A shallow protein surface offers a binder little to enclose, so the cost of displacing its water must be repaid by close packing and well-aligned hydrogen bonds. Thioredoxin poses this problem around its redox-active cysteines, where exposed loops and nonpolar side chains lie beside acidic residues. Here a nanobody is fitted to that site through successive variants, each made from the best design so far and compared with it. All structures are computed, and every binding outcome is inferred from them rather than measured.

Thioredoxin sequence: MSSDKIVHLTDSSFDTDVLNAERPTLVDFWAEWCGPCKMIAPILDEIAEEYQDKLIITKLNIDENPGTAPKYGIRGIPTLLLFKNGEVAATKVGALSKGQLKEFLDANLS

Starting nanobody: QVQLAESGGGLVQPGGSLRLSCSASGGSSLIYDQGWYRQAPGKQRELVASIDTKNPSKTNYADSVKGRFTISRDNVEKRVYLEMNNLKPEDTAVYYCNADPELAFYWGQGTQVTVSS

Computed backbone of the complex, before any changes:
Amino acid sequence: MSSDKIVHLTDSSFDTDVLNAERPTLVDFWAEWCGPCKMIAPILDEIAEEYQDKLIITKLNIDENPGTAPKYGIRGIPTLLLFKNGEVAATKVGALSKGQLKEFLDANLS
Amino acid sequence: QVQLAESGGGLVQPGGSLRLSCSASGGSSLIYDQGWYRQAPGKQRELVASIDTKNPSKTNYADSVKGRFTISRDNVEKRVYLEMNNLKPEDTAVYYCNADPELAFYWGQGTQVTVSS
């Protein structure tokens, strides 16, 4: 099994990898032209390592996969959606520091 | 949080003109770089035009629209406009107004532009 701790989603894999996931799953909606998205990318890599026993970190490129973001009313990126049992449990819009991301996750992971 | 609303789309014949308008509200940051993106079915979203917040005469255009489209901003009304002239069928897309505050990139619901004979 490869050691890539971040799951890269597609519109077609979203149901299986996020909605049917048995663990809490964080989805990062992003695009290559989005400067703030690039700011949080290395932070997500660090968090994926540190939180690997608590949640799954995933990313969905909205240009390559245009079908999912509209379903969740996404009108700003980066947007982090935390899914639990196939439902959105928490939302955060905008780039944030590692500390802010950990605070967000810790508040929403039971 | 910034909220954006696009308007002014519609159905036009090739060679026609449309003027798109975008209003912005909300958010604690009042300085945004703004622009227009478009997305045709099955294609990636692409930049159409952008305008610098601090210097509105500093604009950028996609090569495919240069000379035909003009972006402008009304700082008093906090509106961004896209004047589209000599429209072509390949301009058919959903057009999104965007704002790029330092921490996030936002867009509205979009306005459909259809260029068809």
């Amino acid at each position: 099994m490869s050691s890539d701790k971040i799951v890269h989603l597609t519109d077609s894999s979203f149901d299986t990898d996020v909605l049917n996931a048995e663990r809490p799953t964080l989805v990062d909606f992003w695009a290559e032209w989005c400067g703030p998205c690039k700011m949080i990318a290395p932070i997500l890599d660090e968090i994926a390592e540190e939180y690997q026993d608590k949640l799954i970190i995933t990313k969905l490129n909205i240009d390559e996969n245009p079908g999912t973001a509209p379903k969740y009313g996404i009108r700003g990126i980066p947007t982090l959606l935390l899914f639990k049992n196939g439902e959105v449990a928490a939302t955060k819009v905008g780039a944030l520091s590692k500390g802010q991301l950990k605070e967000f996750l810790d508040a929403n992971l039971s | 949080q910034v909220q954006l609303a696009e308007s002014g789309g519609g159905l036009v014949q090739p060679g026609g003109s449309l003027r798109l308008s975008c209003s912005a509200s909300g958010g604690s940051s009042l300085i945004y770089d703004q622009g227009w993106y478009r997305q045709a079915p099955g294609k990636q979203r692409e930049l159409v035009a952008s305008i610098d917040t601090k210097n509105p005469s500093k604009t950028n255009y996609a090569d495919s629209v240069k000379g035909r489209f003009t972006i402008s901003r009304d700082n008093v009304e906090k509106r961004v406009y896209l004047e589209m002239n000599n429209l072509k069928p390949e301009d058919t897309a959903v057009y999104y107004c965007n704002a790029d505050p330092e921490l996030a990139f936002y867009w509205g619901q979009g306005t459909q532009v259809t260029v068809s004979s």

Numbering runs sequentially along each chain and follows no antibody scheme. In the starting model, the nanobody meets the target through its third complementarity-determining loop, CDR3, and nearby framework residues. All mutations are in the binder.

## Variant 1: four CDR3 positions

D100E+L103M+A104I+F105Y alters L103 and F105, whose backbones hydrogen-bond to target A95 and I77, respectively. F105 also rests against target W33, while D100 and A104 graze target P36. The predicted result is a large setback. No reliable pose emerges, so the loss cannot be traced to any one mutation.

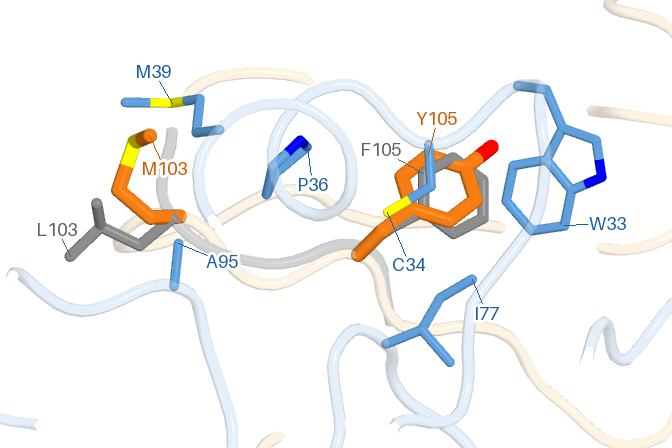
F105Y and L103M beside target W33, P36, I77 and A95, with old side chains gray, new ones orange and target residues blue. In every panel, a dashed line is a polar contact in that particular model; the description keeps to bonds found in a majority of the models.

## Variant 2: position 55

N55D puts a negative charge on a CDR2 residue with no persistent target contact. The computed verdict on binding is no real change. The aspartate also stays off the interface, and the starting design is retained.

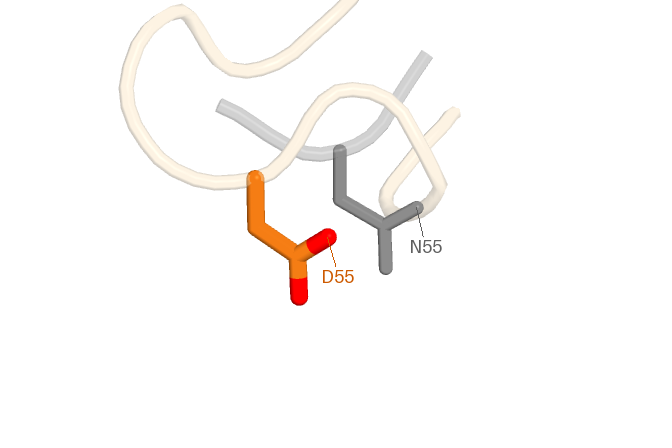
N55D, with no target residue near enough to draw.

## Variant 3: positions 105 and 106

F105L+Y106N removes two aromatic rings, the first lying against target W33 and the second against target G76 and V93. With these mutations, the target is predicted to find the nanobody a looser partner. The complex cannot be placed with confidence. Lost packing may matter in this sequence background, but the two mutations are not separated.

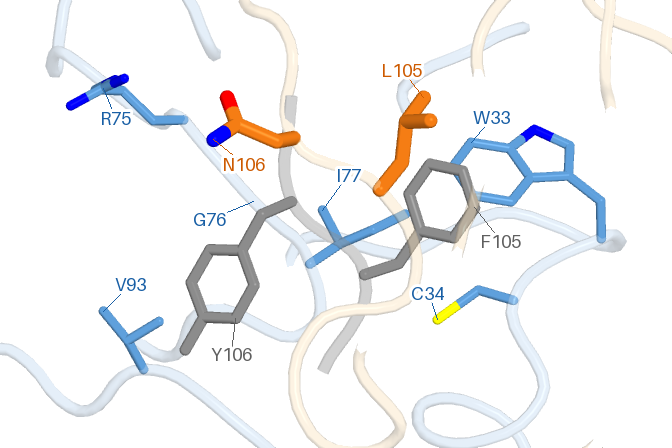
F105L and Y106N near target W33, G76, I77 and V93.

## Variant 4: position 29

S29D changes a CDR1 serine that lies outside the interface. It is expected to leave affinity essentially intact. The new carboxylate finds no lasting partner on the target, and the mutation is not kept.

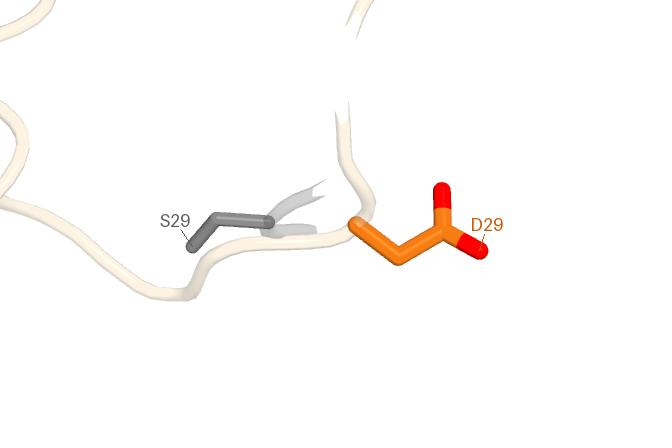
S29D, with the old binder laid onto the new pose and no target residue in range.

## Variant 5: positions 100 to 102 and 105

D100E+P101K+E102D+F105H changes three residues that brush target P36, along with the phenylalanine on target W33. According to the prediction, this variant probably binds more strongly, and it becomes the best design so far.

H105 preserves the backbone hydrogen bond to target I77 and packs against target C34 and P36 as well as W33. K101 has no steady contact, D102 skims target G94 and A95, and binder Q109 leaves target R75. Broader packing at 105 is a plausible cause of the gain, although any of the four mutations could contribute.

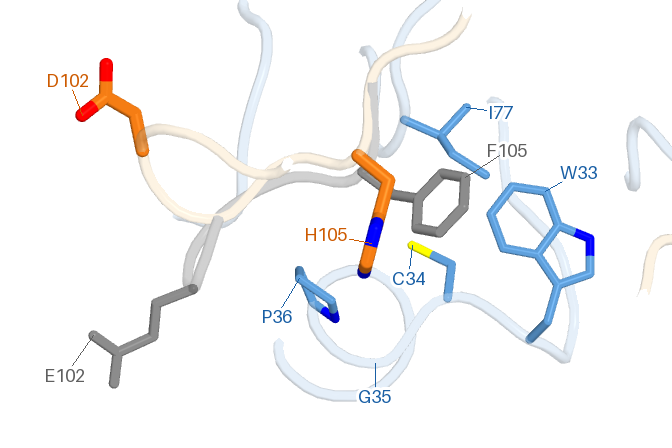
F105H and E102D with target W33, C34, P36 and I77.

## Variant 6: positions 103 and 104

L103V+A104G shortens the leucine that now lies against target A95 and removes a methyl group near target I77, P78, V93 and G94. The model expects binding to fall. V103 keeps its backbone bond to target A95 but loses the packing, and binder W107 loses contact with target W33. Reduced nonpolar contact and the flexibility of glycine may both carry a cost.

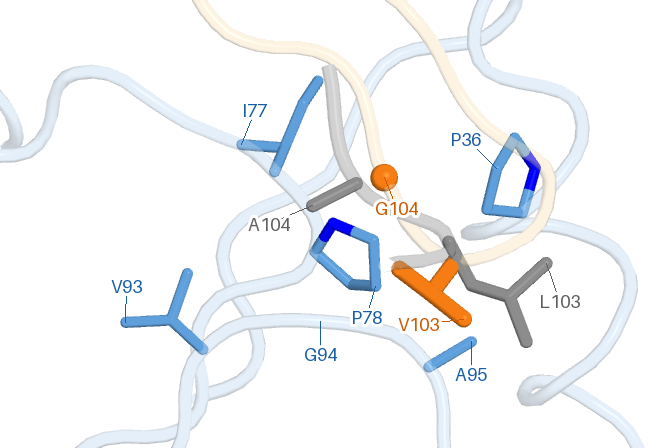
L103V and A104G beside target I77, P78, V93, G94 and A95.

## Variant 7: positions 54 and 105

K54R+H105M exchanges a CDR2 lysine away from the interface and the histidine covering target W33, C34 and P36. In summary, the prediction is an improvement, and both mutations are carried forward.

M105 touches the same residues and retains the backbone bond to target I77, while binder R45 gains a backbone hydrogen bond to target D63. Since R54 makes no steady contact, methionine is the likelier contributor. Its flexible thioether side chain may fit this nonpolar patch without the penalty of stripping water from histidine's ring nitrogens.

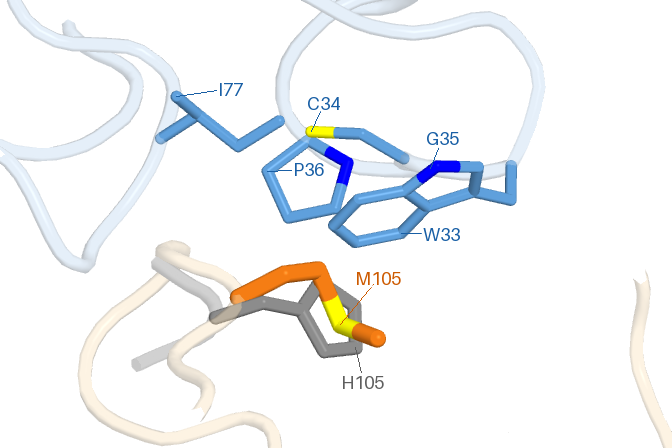
H105M against target W33, C34, P36 and I77.

## Variant 8: positions 103 and 106

L103A+Y106F trims the leucine touching target M39 and A95 and takes the hydroxyl from the tyrosine on target G76 and V93. Predicted binding is steady, and neither mutation is adopted.

A103 gives up target M39 but still packs and bonds with A95, and F106 keeps the tyrosine's partners. Binder Q44 trades its hydrogen bond to target E64 for contact with target E32, and binder E100 no longer packs against target P36. Neither the leucine's bulk nor the hydroxyl appears essential.

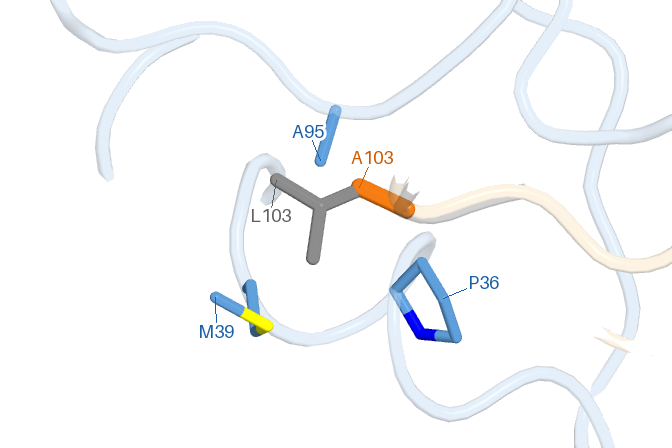
L103A near target P36, M39 and A95.

## Variant 9: positions 98 and 104

N98D+A104D introduces carboxylates where N98 grazes target W33 and A104 sits lightly by target I77, P78 and V93. The target is expected to find this variant a far looser partner. No dependable pose is obtained. Burying charge against nonpolar groups is costly, which could explain a penalty at either position.

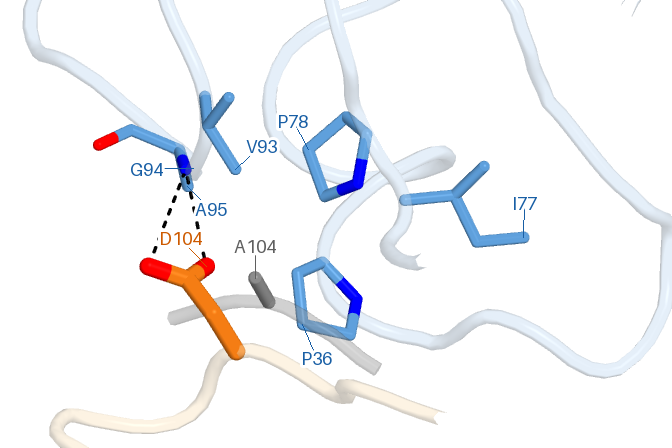
A104D among target P36, I77, P78, V93 and G94.

## Variant 10: positions 104 and 106

A104I+Y106F enlarges the lightly contacting alanine and again alters the ring on target G76 and V93. The pair is expected to lower affinity. I104 now presses on target G76, V93 and G94, while F106 only skims target R75 and G76. Because F106 keeps its packing in variant 8, the isoleucine probably crowds the ring out of place.

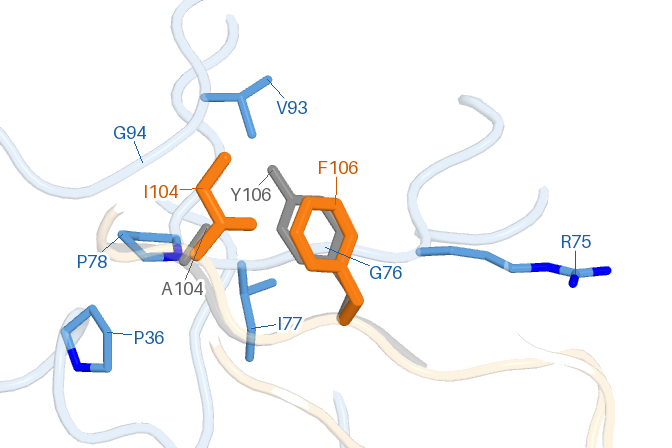
A104I and Y106F with target R75, G76, V93 and G94.

## Variant 11: positions 98, 100, 103 and 104

N98R+E100D+L103M+A104L changes the marginal contacts N98 and A104, together with E100 on target P36 and L103 on target M39 and A95. This variant is predicted to bind much less strongly.

M103 and L104 both gain packing, but D100 disengages, binder Y106 loses target G76, and the framework hydrogen bonds to target D63 and E64 disappear. A large residue at 104 again seems to compete with Y106, and the charge of R98 near target W33 may add to the cost.

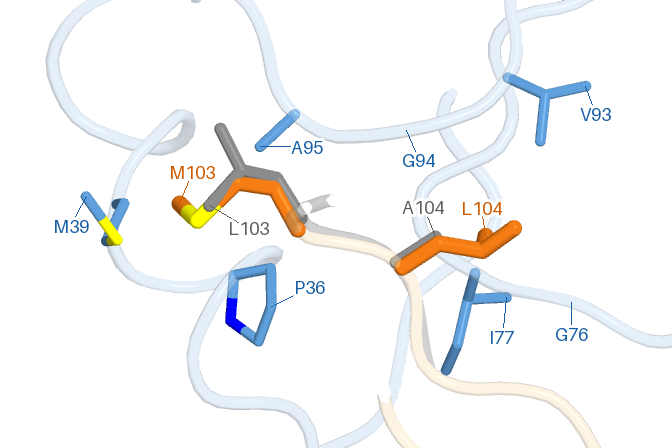
L103M and A104L beside target P36, M39, G76, V93 and A95.

## Variant 12: positions 98, 102, 105 and 106

N98Y+D102T+M105L+Y106N replaces two peripheral residues, the methionine on target W33, C34 and P36, and the tyrosine on target G76 and V93. The model expects binding to hold, and the best design so far is unchanged.

L105 packs against target W33, C34 and I77, whereas N106 makes only glancing contact. Binder Q39 reaches target P66, and the contacts with target D63 and E64 rearrange. The same L105 and N106 accompany a loss in variant 3, so their effect appears to depend on the surrounding sequence.

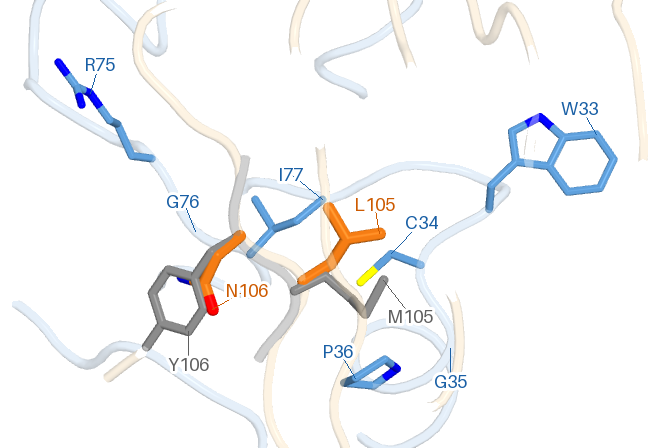
M105L and Y106N near target W33, C34, R75, G76 and I77.

## Variant 13: position 98

N98V replaces the amide at the edge of target W33 with a small, branched hydrocarbon. The computed outcome is an improvement, and this variant becomes the best design so far. V98 touches the tryptophan just as lightly, so contacts do not explain the gain. Valine may be easier to desolvate, or its preference for extended backbone may steady the base of CDR3.

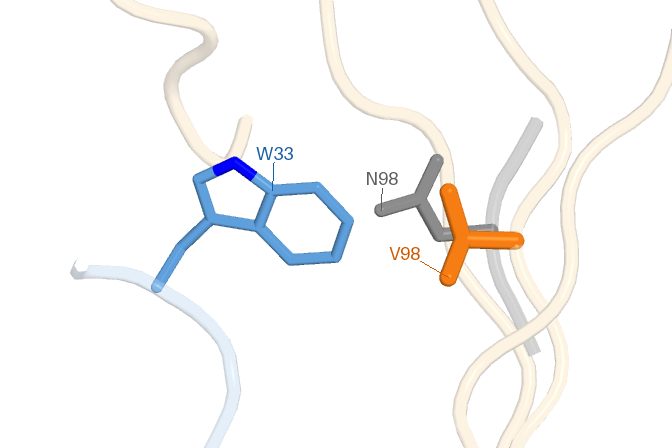
N98V beside target W33.

## Variant 14: positions 100, 103, 105 and 106

E100M+L103Y+M105T+Y106A replaces side chains that together cover target W33, C34, P36, M39, G76, V93 and A95. The modelled verdict is that binding worsens greatly. No pose is trustworthy enough to assign contacts. Shrinking both 105 and 106 may remove too much packing, although the other mutations could share responsibility.

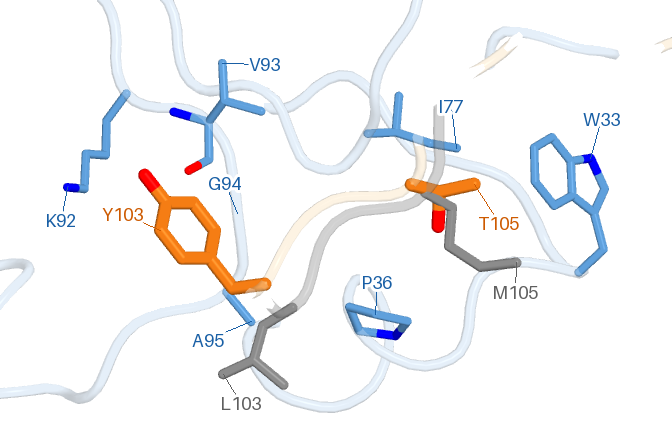
L103Y and M105T laid onto the earlier design's pose, near target W33, P36, I77 and A95.

## Variant 15: position 53

T53L makes a noncontacting CDR2 residue more hydrophobic. The target should find the nanobody an essentially unchanged partner, according to the model. Leucine likewise forms no stable contact and is not retained.

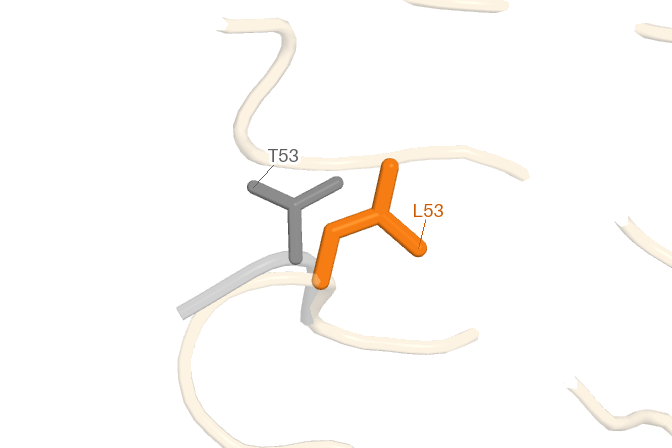
T53L, with no target residue close enough to show.

## Variant 16: positions 33 and 105

D33I+M105H changes a CDR1 aspartate with no steady contact and returns histidine to the position over target W33, C34 and P36. These mutations are expected to reduce affinity. Binder I33 stays clear of the target, and H105 keeps the methionine's partners. The loss may therefore reflect side-chain polarity at 105, though an indirect effect of D33I remains possible.

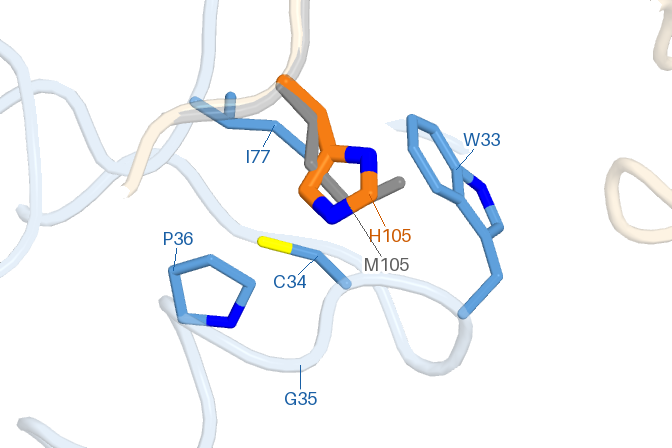
M105H with target W33, C34, P36 and I77.

## Variant 17: positions 57 and 105

S57G+M105H pairs the same exchange over target W33, C34 and P36 with mutation of a CDR2 serine outside the interface. The prediction is that it probably binds less strongly. G57 makes no lasting contact, and the partners of 105 are again unchanged. Taken with variants 7 and 16, this supports a preference for methionine over histidine, although that exchange is never made alone.

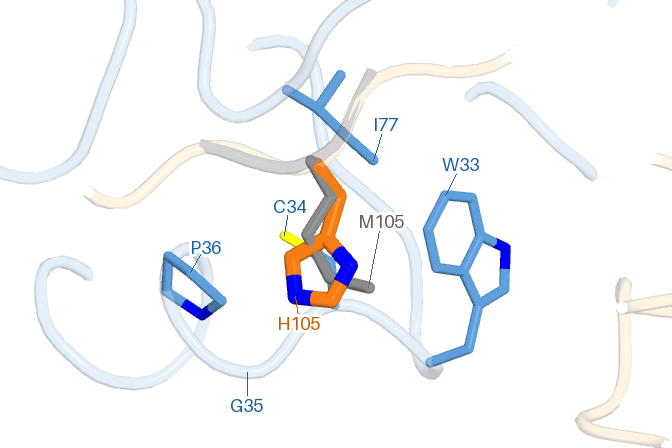
M105H beside target W33, C34, G35, P36 and I77.

## Variant 18: positions 102 to 104 and 106

D102G+L103F+A104G+Y106R places glycines at two positions that graze target G94, and replaces L103 on target M39 and A95 and Y106 on target G76 and V93. The model expects binding to fall sharply.

F103 loses target M39 and R106 loses target V93. Binder V98 and W107 gain some packing, but binder R45 leaves target W33 and the hydrogen bonds to target D63 and E64 vanish. A looser loop and a charge near nonpolar surface are both plausible causes.

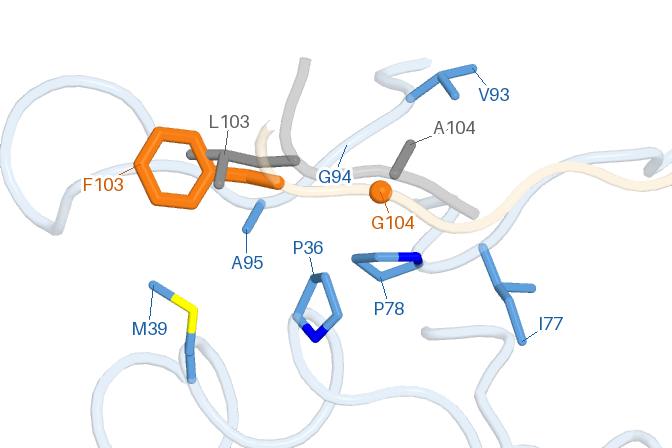
L103F and A104G near target P36, M39, I77, V93 and A95.

## What the target asks of a binder

The best design overall is variant 13, which carries K54R+N98V+D100E+P101K+E102D+F105M relative to the start. It is predicted to bind far better than the starting nanobody, with moderate confidence in the modelled interface.

Final sequence: QVQLAESGGGLVQPGGSLRLSCSASGGSSLIYDQGWYRQAPGKQRELVASIDTRNPSKTNYADSVKGRFTISRDNVEKRVYLEMNNLKPEDTAVYYCVAEKDLAMYWGQGTQVTVSS

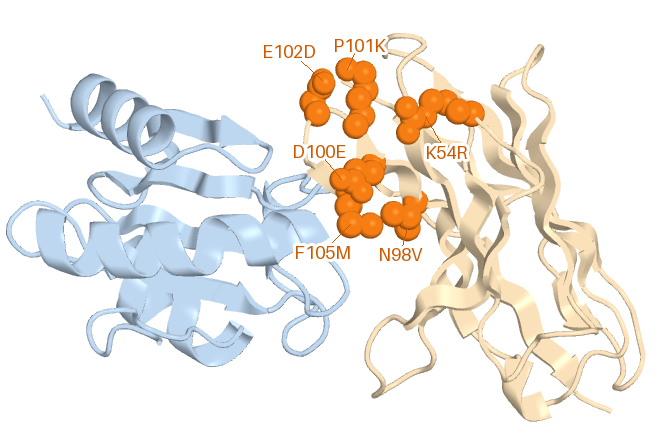
The final complex, with the target pale blue, the binder pale orange and side chains that differ from the start as orange spheres.

The predictions favor a binder that pairs its backbone with the target's loops and surrounds those bonds with nonpolar packing. Binder L103, M105 and W107 hydrogen-bond to the backbones of target A95, I77 and R75, respectively. The framework also contributes: Y37, R45 and W107 gather around target W33, while Q44 and R45 engage the acidic target residues D63 and E64, with R45 forming a salt bridge to D63.

Among the side chains tried, the models favor flexible, nonpolar methionine at 105, valine at 98 and alanine at 104. Leucine at 103 and an aromatic ring at 106 supply packing, although both can be replaced in some combinations, and E100 rests against target P36. Position 104 appears least forgiving, since every variant that enlarges it, charges it or reduces it to glycine fares worse, always alongside other mutations. More tentatively, the predictions discourage charge at 98, and they show no benefit from the single mutations in CDR1 and CDR2, which lie away from the interface.